# A helical minibinder against a staphylococcal PTS subunit IIA

The site on this target, PTS sugar transporter subunit IIA from Staphylococcus, mixes greasy and polar chemistry. Leucine, isoleucine and tyrosine side chains lie among histidines, arginines and acids, so a binder must cover nonpolar surface without stranding the polar groups beside it. All structures and binding effects described here are predicted by computation, and none has been measured.

Target sequence: MVLFKQENINIIEEKIGWQSAIKLAAQPLKDNGYIELKYIDAMIEIVNRLGSYIVIAPHVAIAHARPENGVNKIGLSLLKNNVPIDFNLDKKEMFDEEKEVHIIIVLAAVDNNEHLGLLQQLSKVIDDNKKIEEIIKADNEIDLSTVIDKYINS

Starting binder, 94 residues: MSEEQRRKAREIEEELERRLRRLRRTSKRQMDIADELEEKVDELEESGGIDPEIAEELKATIGRLEDIILAEYFIDMIALRREAREAKEEVEEE

This is the structural model for those sequences.
């Protein structure tokens, strides 16, 4: 099973903020017709409400919004940034190194069943720090995709 | 791994799958109820039974509820998978 199409995986090395990172992570889905621009706006608004709650595992964030916010077809994108993106958004909380994010995944689903199903598949990939470390160490999009596919099919 | 260790690991995985199915069913039910609420708001708006501005506010609130349901579903899944993995690792160390 291939969870991420190659065209929707990108590796960068740029110091950027969390809003820019979500826009960049979502851009392939926008460009390839999976989502509309308003979906990106909706995801940013959810981060404004939920804060670092979207950092679901050490160094990993998942951005998503409701299907009616502009999803046209089911898809996933992954942005790996070799420079961490700071998701320590509540300045009253102590700095949490795990909220220095390297992996941003954008999830697009057209209904509740697809949404829950995609989240279930993703949980197989990021349920272990060793898996996350292997993903972060991947040098290129092909190796990254291979690592992810290994864990989905295990 | 011994045959007993493999059997215990399979039992842990089977229990994980049962709990994940239950969690998904419950989360889907919650999401479907939220959708039903939104449909009722849409019906009232179409019939002129509710101020369009209030209808929009209600739909925004329902959306926030759905955001939380999905977030908790995912968090709970990760916790269940982590628990199962740790249990299997303990079996391998025995």
């Amino acid at each position: 099973m291939v969870l991420f199409k190659q065209e929707n995986i990108n590796i960068i090395e740029e110091k950027i903020g969390w809003q820019s990172a979500i826009k960049l992570a979502a851009q392939p889905l926008k460009d390839n017709g999976y989502i509309e621009l308003k979906y990106i706006d909706a995801m940013i608004e959810i981060v404004n409400r939920l804060g670092s709650y979207i950092v679901i595992a050490p160094h990993v964030a998942i951005a998503h919004a409701r299907p009616e916010n502009g999803v046209n077809k089911i898809g996933l994108s992954l942005l790996k940034n070799n420079v961490p993106i700071d998701f320590n958004l509540d300045k009253k909380e102590m700095f949490d190194e795990e909220k220095e994010v390297h992996i941003i995944i954008v999830l697009a689903a057209v209904d509740n069943n697809e949404h829950l199903g995609l989240l279930q598949q993703l949980s197989k990939v990021i349920d272990d720090n060793k898996k996350i470390e292997e993903i972060i160490k991947a040098d290129n999009e092909i190796d990254l995709s291979t690592v992810i596919d290994k864990y989905i099919n295990s | 791994m011994s045959e007993e260790q493999r059997r215990k690991a399979r039992e842990i995985e089977e229990e994980l799958e049962r709990r994940l199915r239950r969690l998904r069913r419950t989360s889907k039910r919650q999401m479907d109820i939220a959708d039903e609420l939104e449909e009722k708001v849409d019906e009232l708006e179409e019939s002129g039974g509710i101020d369009p501005e209030i209808a929009e506010e209600l739909k925004a609130t329902i959306g926030r509820l759905e955001d939380i349901i999905l977030a908790e579903y995912f968090i709970d899944m990760i916790a269940l998978r982590r628990e199962a993995r740790e249990a299997k690792e303990e079996v391998e160390e025995e």

The binder's first helix lies against target Asn112, Asn113 and Leu116. Its second runs from target Ile46 and Arg49, past His64 and Leu119, to Asp128. Each candidate is compared with the parent, the best design up to that point.

## The Leu116 surface and the Asp127 rim

Binder Met31 to Phe is predicted to weaken binding. Met31, on the first helix, packs against target Asn112. The ring keeps that contact and reaches target Leu116, but binder Lys28 loses its own contact there. A rigid ring may be displacing a neighbour more than it adds useful packing.

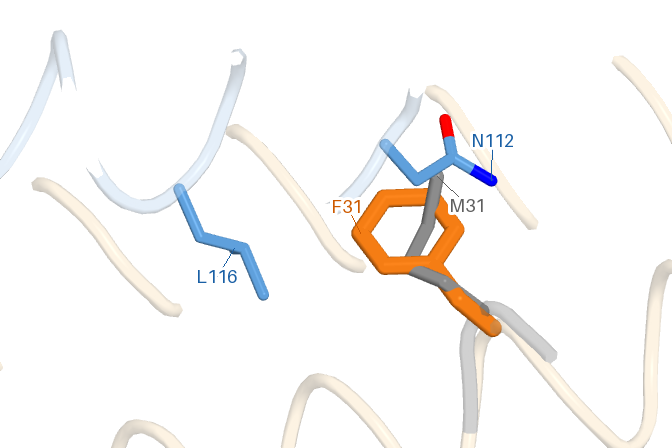
Met31 to Phe beside target Asn112 and Leu116, with the old side chain in gray, the new one in orange and target residues in blue. Here and below, any dashes link polar atoms that lie close in one sampled model; the text counts only contacts that most of the models share.

With binder Asp35 to Glu, Leu70 to Tyr and Arg85 to Gln together, computed binding goes down. Glu35 preserves the hydrogen bond to target Asn112. Tyr70 retains leucine's packing on target His64 and His115, extends it to Leu116 and Leu119, and hydrogen bonds to Asn112 and His115. Gln85, however, only grazes target Asp128, where arginine made a salt bridge and also bonded to the Asp127 backbone. Losing that charge pair is a plausible cause, though no substitution is isolated.

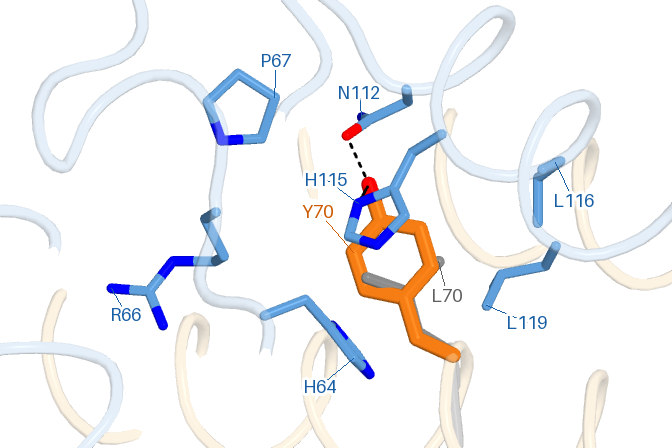
Leu70 to Tyr among target His64, Asn112, His115, Leu116 and Leu119.

Changing binder Arg82 to Met lowers computed binding. Both side chains make only glancing contact with target Asp127, so direct contacts do not explain the result. Positive charge near this acidic rim may help at a distance.

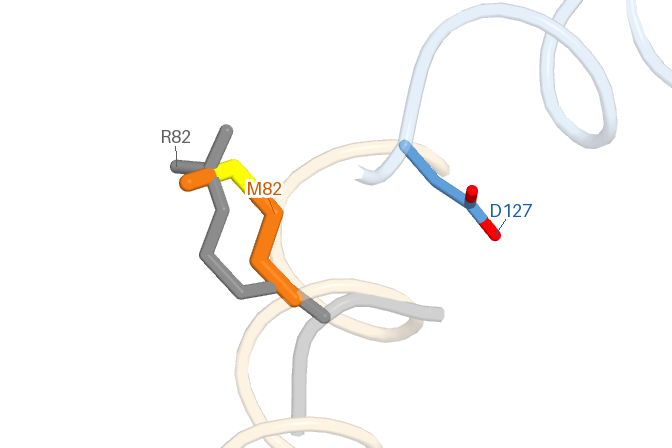
Arg82 to Met near target Asp127.

## Tyr53 and the Asn113 edge

Binder Ala71 to Asn is predicted to strengthen binding. Alanine, midway along the second helix, simply rests against target Tyr53. Asparagine keeps the packing and adds a hydrogen bond to the Tyr53 backbone, suggesting that a small polar group can find a partner here. Elsewhere, binder Asp35 pairs with target Arg66 and binder Leu70 reaches target Leu119, while binder Met77 loses target Leu119 and Ser123. This candidate becomes the parent.

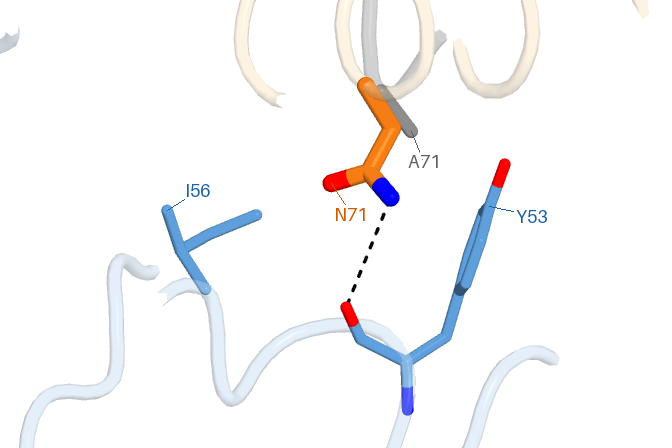
Ala71 to Asn beside target Tyr53 and Ile56.

Computed binding goes down when binder Arg24 becomes Phe. Arginine hydrogen bonds to target Gln120 and to the side chain and backbone of Asn113, while lying against Leu116. Phenylalanine keeps only the packing. The lost hydrogen bonds probably matter in this parent, although the salt bridge from binder Asp35 to target Arg66 also disappears.

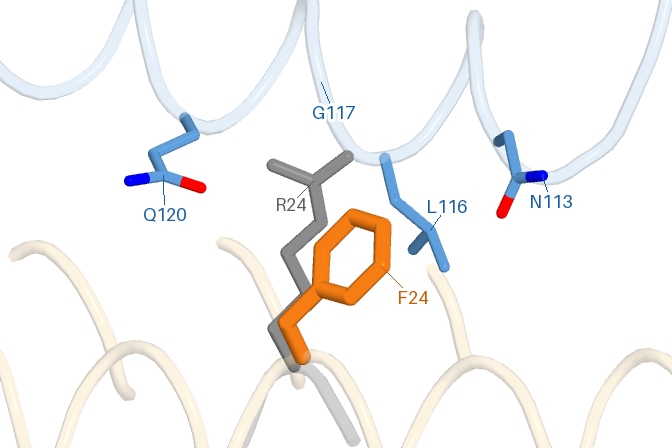
Arg24 to Phe near target Asn113, Leu116, Gly117 and Gln120.

## The central histidines and their surroundings

Binder Leu70 to Ser leaves computed binding about the same. Leucine's packing against target His64, His115 and Leu119 gives way to a hydrogen bond with His115. Binder Met31 now touches target His115 and Leu116, and binder Met77 returns to Leu119, so the neighbours may compensate for the smaller side chain. The parent keeps leucine.

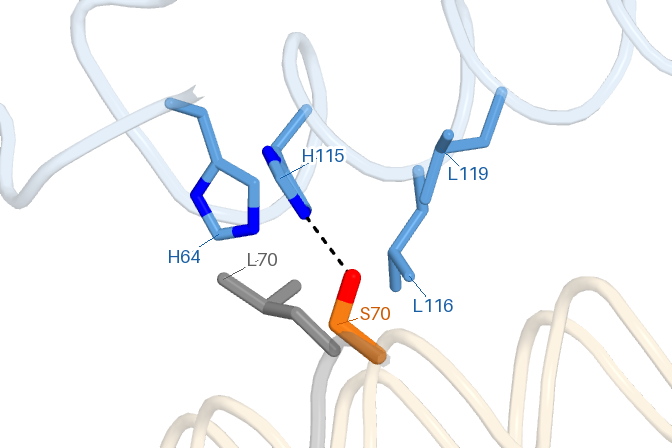
Leu70 to Ser among target His64, His115, Leu116 and Leu119.

Combining binder Glu38 to Gln, Phe74 to Lys and Arg81 to Gln makes little difference to computed binding. Gln38 gives up a salt bridge with target Arg66 but escapes the like charge of target Glu68. Phe74 sits against target Ile56, Ile62, Leu119, Leu122, Ser123 and Ile126. Lysine keeps Ile56, Ile62 and Leu119, and its amine can donate the new hydrogen bonds to His64 and the Ile62 backbone. Gln81 still bonds to target Ser123 but leaves Lys124 and Asp127. Polar gains may balance the lost packing, and the parent stays.

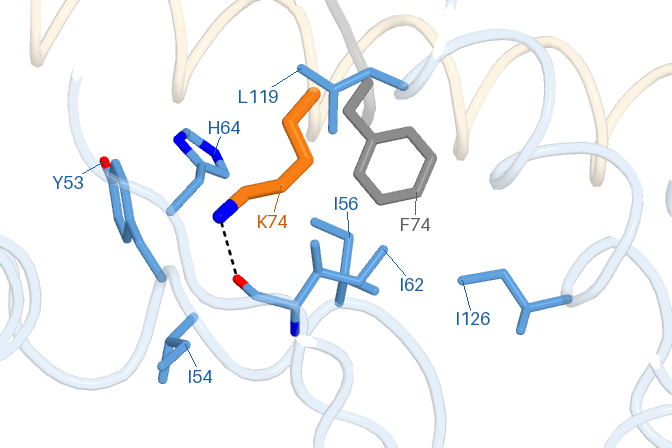
Phe74 to Lys among target Ile56, Ile62, His64, Leu119 and Ile126.

## Asn112, Arg66 and the Arg49 flank

Binder Asp32 to Arg, Asp35 to His and Arg64 to His together are predicted to weaken binding sharply. Both aspartates hydrogen bond to target Asn112, and Asp35 also pairs with target Arg66. Arg32 finds no lasting contact, while His35 bonds to target Asn112 and Glu68 but lacks the salt bridge. At binder position 64, histidine keeps the packing on target Arg49 and adds a hydrogen bond. Stripping acids from this face of the first helix is a likely cause, but the substitutions cannot be judged separately.

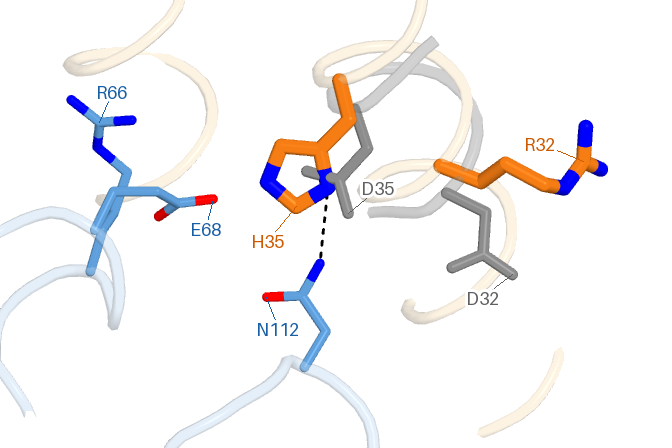
Asp35 to His and Asp32 to Arg near target Arg66, Glu68 and Asn112.

Computed binding holds roughly level with binder Asp67 to Asn, Tyr73 to His and Arg81 to Lys. Asn67 stays on target Ile46 and trades the Arg49 salt bridge for packing on Leu50 and His64, with hydrogen bonds to that histidine. His73 still touches target Leu116 but loses tyrosine's bond to its backbone and the contact with Leu119. Lys81 leaves target Ser123 and Lys124 and forms a salt bridge with Asp127. These exchanges may cancel out, and none is carried forward.

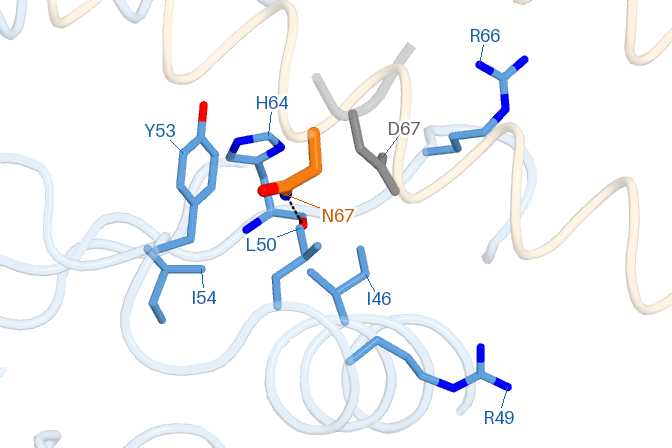
Asp67 to Asn near target Ile46, Arg49, Leu50 and His64.

With binder Asp67 to Ile, Ile68 to Leu and Ile78 to Leu, computed binding goes up. Ile67 abandons the salt bridge with target Arg49 and packs against Ile46, His64 and Ala65. Leu68 reaches target Leu50 and Tyr53, where isoleucine had no stable contact. Leu78 touches target Ser123, Ile126 and Asp127, just as its predecessor did. Better nonpolar coverage around Ile46 and Leu50 is a reasonable explanation, and leucine also suits a helix better than isoleucine, but no single substitution can take the credit. All three pass into the new parent.

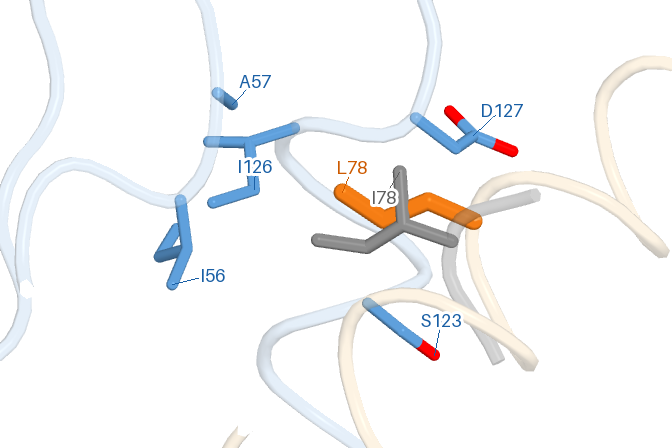
Ile78 to Leu near target Ile56, Ser123, Ile126 and Asp127.

## The first helix and the His115 contact

Binder Met31 to Leu has no clear effect on computed binding. Leucine keeps the contact with target Asn112 and adds Leu116, as phenylalanine did, but this time binder Lys28 is not displaced. The smaller side chain may fit more easily, although the parent also differs. Methionine stays.

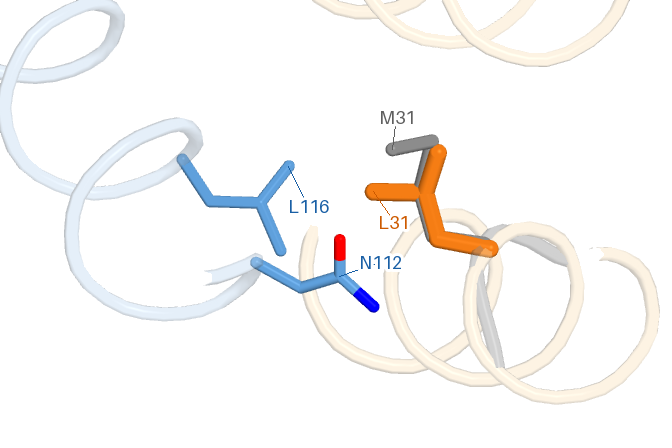
Met31 to Leu beside target Asn112 and Leu116.

Turning binder Glu4 into Arg leaves computed binding essentially unchanged. Near the start of the first helix, neither residue makes lasting contact with the target, which probably explains why reversing the charge matters so little. The parent keeps glutamate.

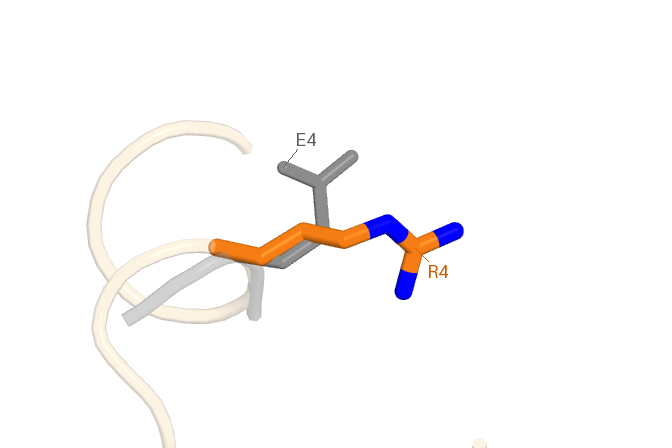
Glu4 to Arg, with no target residue close enough to be drawn.

Binder Leu70 to Ser, now in the parent carrying Ile67, Leu68 and Leu78, again leaves computed binding about level. Serine exchanges packing on target His64, His115, Leu116 and Leu119 for a hydrogen bond to His115, and binder Met31 once more reaches Leu116. Binder Asp35 regains a salt bridge with target Arg66, while binder Asn71 and Glu72 lose hydrogen bonds to target His64 and Tyr53, respectively. Leucine remains, though its bulk appears dispensable.

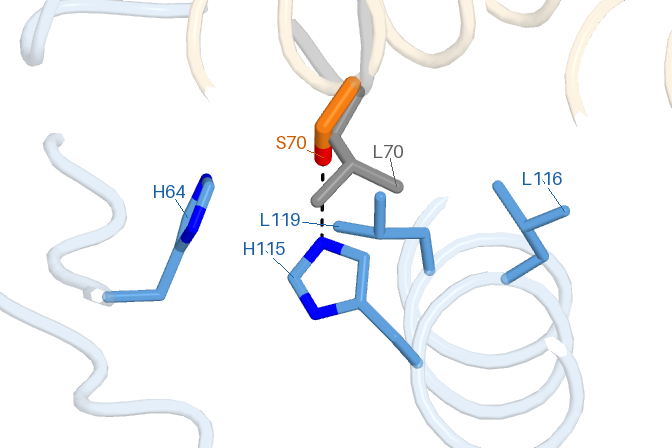
Leu70 to Ser beside target His64, His115, Leu116 and Leu119.

## The polar edges and the Leu50 patch

Together, binder Arg24 to Phe, Arg64 to Leu and Glu66 to Ser produce little change in computed binding. Phe24 again loses the hydrogen bonds to target Asn113 and Gln120. Leu64 removes a positive charge beside target Arg49 and packs on Ile46, Arg49 and Leu50. Ser66 replaces a salt bridge to target Arg66 with a hydrogen bond and relieves the like-charge contact with target Glu68. Since Phe24 alone lowered computed binding in an earlier parent, its companions may be offsetting a cost. The parent is retained.

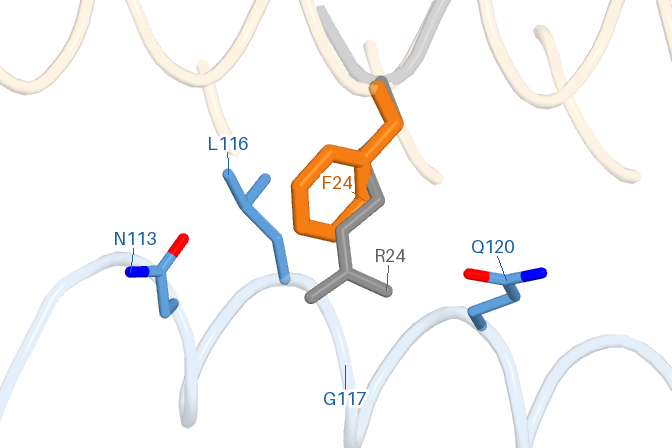
Arg24 to Phe beside target Asn113, Leu116, Gly117 and Gln120.

Binder Leu68 to Met is predicted neither to strengthen nor to weaken binding appreciably. Methionine covers target Leu50 and Tyr53 as leucine does, consistent with a patch that accepts either nonpolar chain. Leucine is kept.

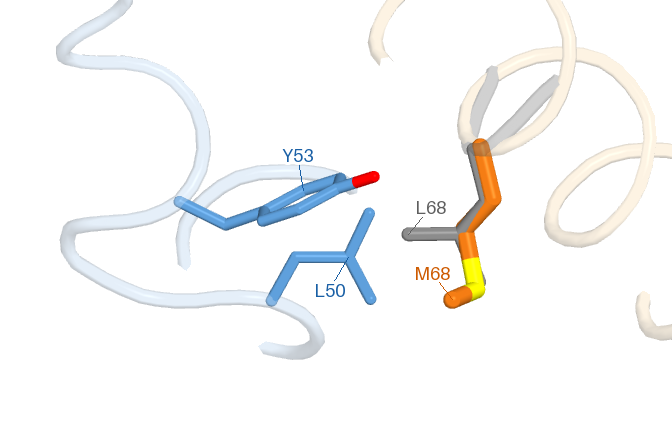
Leu68 to Met against target Leu50 and Tyr53.

Computed binding also stays about the same for binder Leu68 to Phe. The ring packs on target Tyr53 but loses Leu50, so touching both does not seem essential. The parent is unchanged.

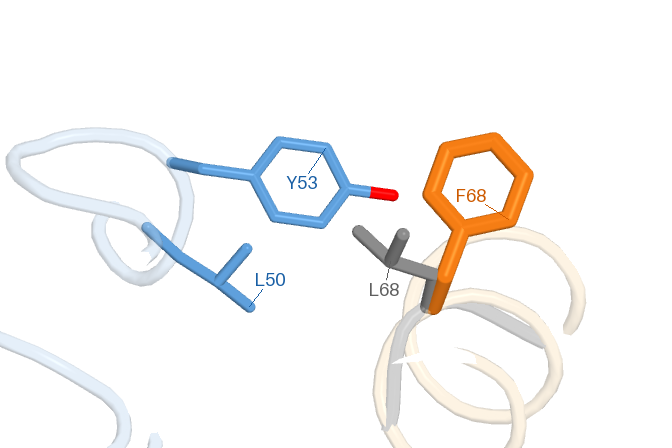
Leu68 to Phe near target Leu50 and Tyr53.

## What this target asks of a binder

The best design carries Asp67 to Ile, Ile68 to Leu, Ala71 to Asn and Ile78 to Leu. It is predicted to bind more strongly than the starting design, with a confidently modelled interface.

Final sequence: MSEEQRRKAREIEEELERRLRRLRRTSKRQMDIADELEEKVDELEESGGIDPEIAEELKATIGRLEILILNEYFIDMLALRREAREAKEEVEEE

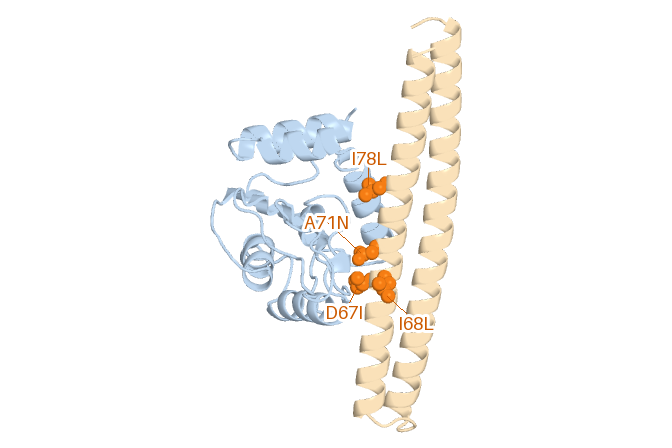
The final complex, with the target in pale blue, the binder in pale orange and side chains that differ from the start as orange spheres.

The predictions favor a largely nonpolar second helix with well-placed polar partners. Binder Ile67 and Leu68, introduced along with Leu78, cover the target's Ile46, Leu50 and Tyr53 region, and position 68 also accepts methionine or phenylalanine. Binder Asn71 is the only gain isolated to a single substitution. In the final model it packs on target Tyr53 and hydrogen bonds to His64 instead of the Tyr53 backbone.

Binder Tyr73, Phe74, Met77 and Leu78 cover the surface from target Leu116 to Ile126. There is some latitude in this central region: serine is tolerated at binder position 70, as are His73 and Lys74 within combined substitutions.

At the edges, the predictions favor keeping binder Arg24 for its hydrogen bonds to target Asn113 and Gln120, binder Asp32 and Asp35 facing target Asn112, and positive side chains at binder positions 82 and 85 near target Asp127 and Asp128. The evidence for the aspartates and Arg85 comes only from combined substitutions. Changes to avoid are phenylalanine at binder position 31 or on its own at 24, replacing the first-helix aspartates together, and removing positive charge from binder position 82 or, less certainly, 85.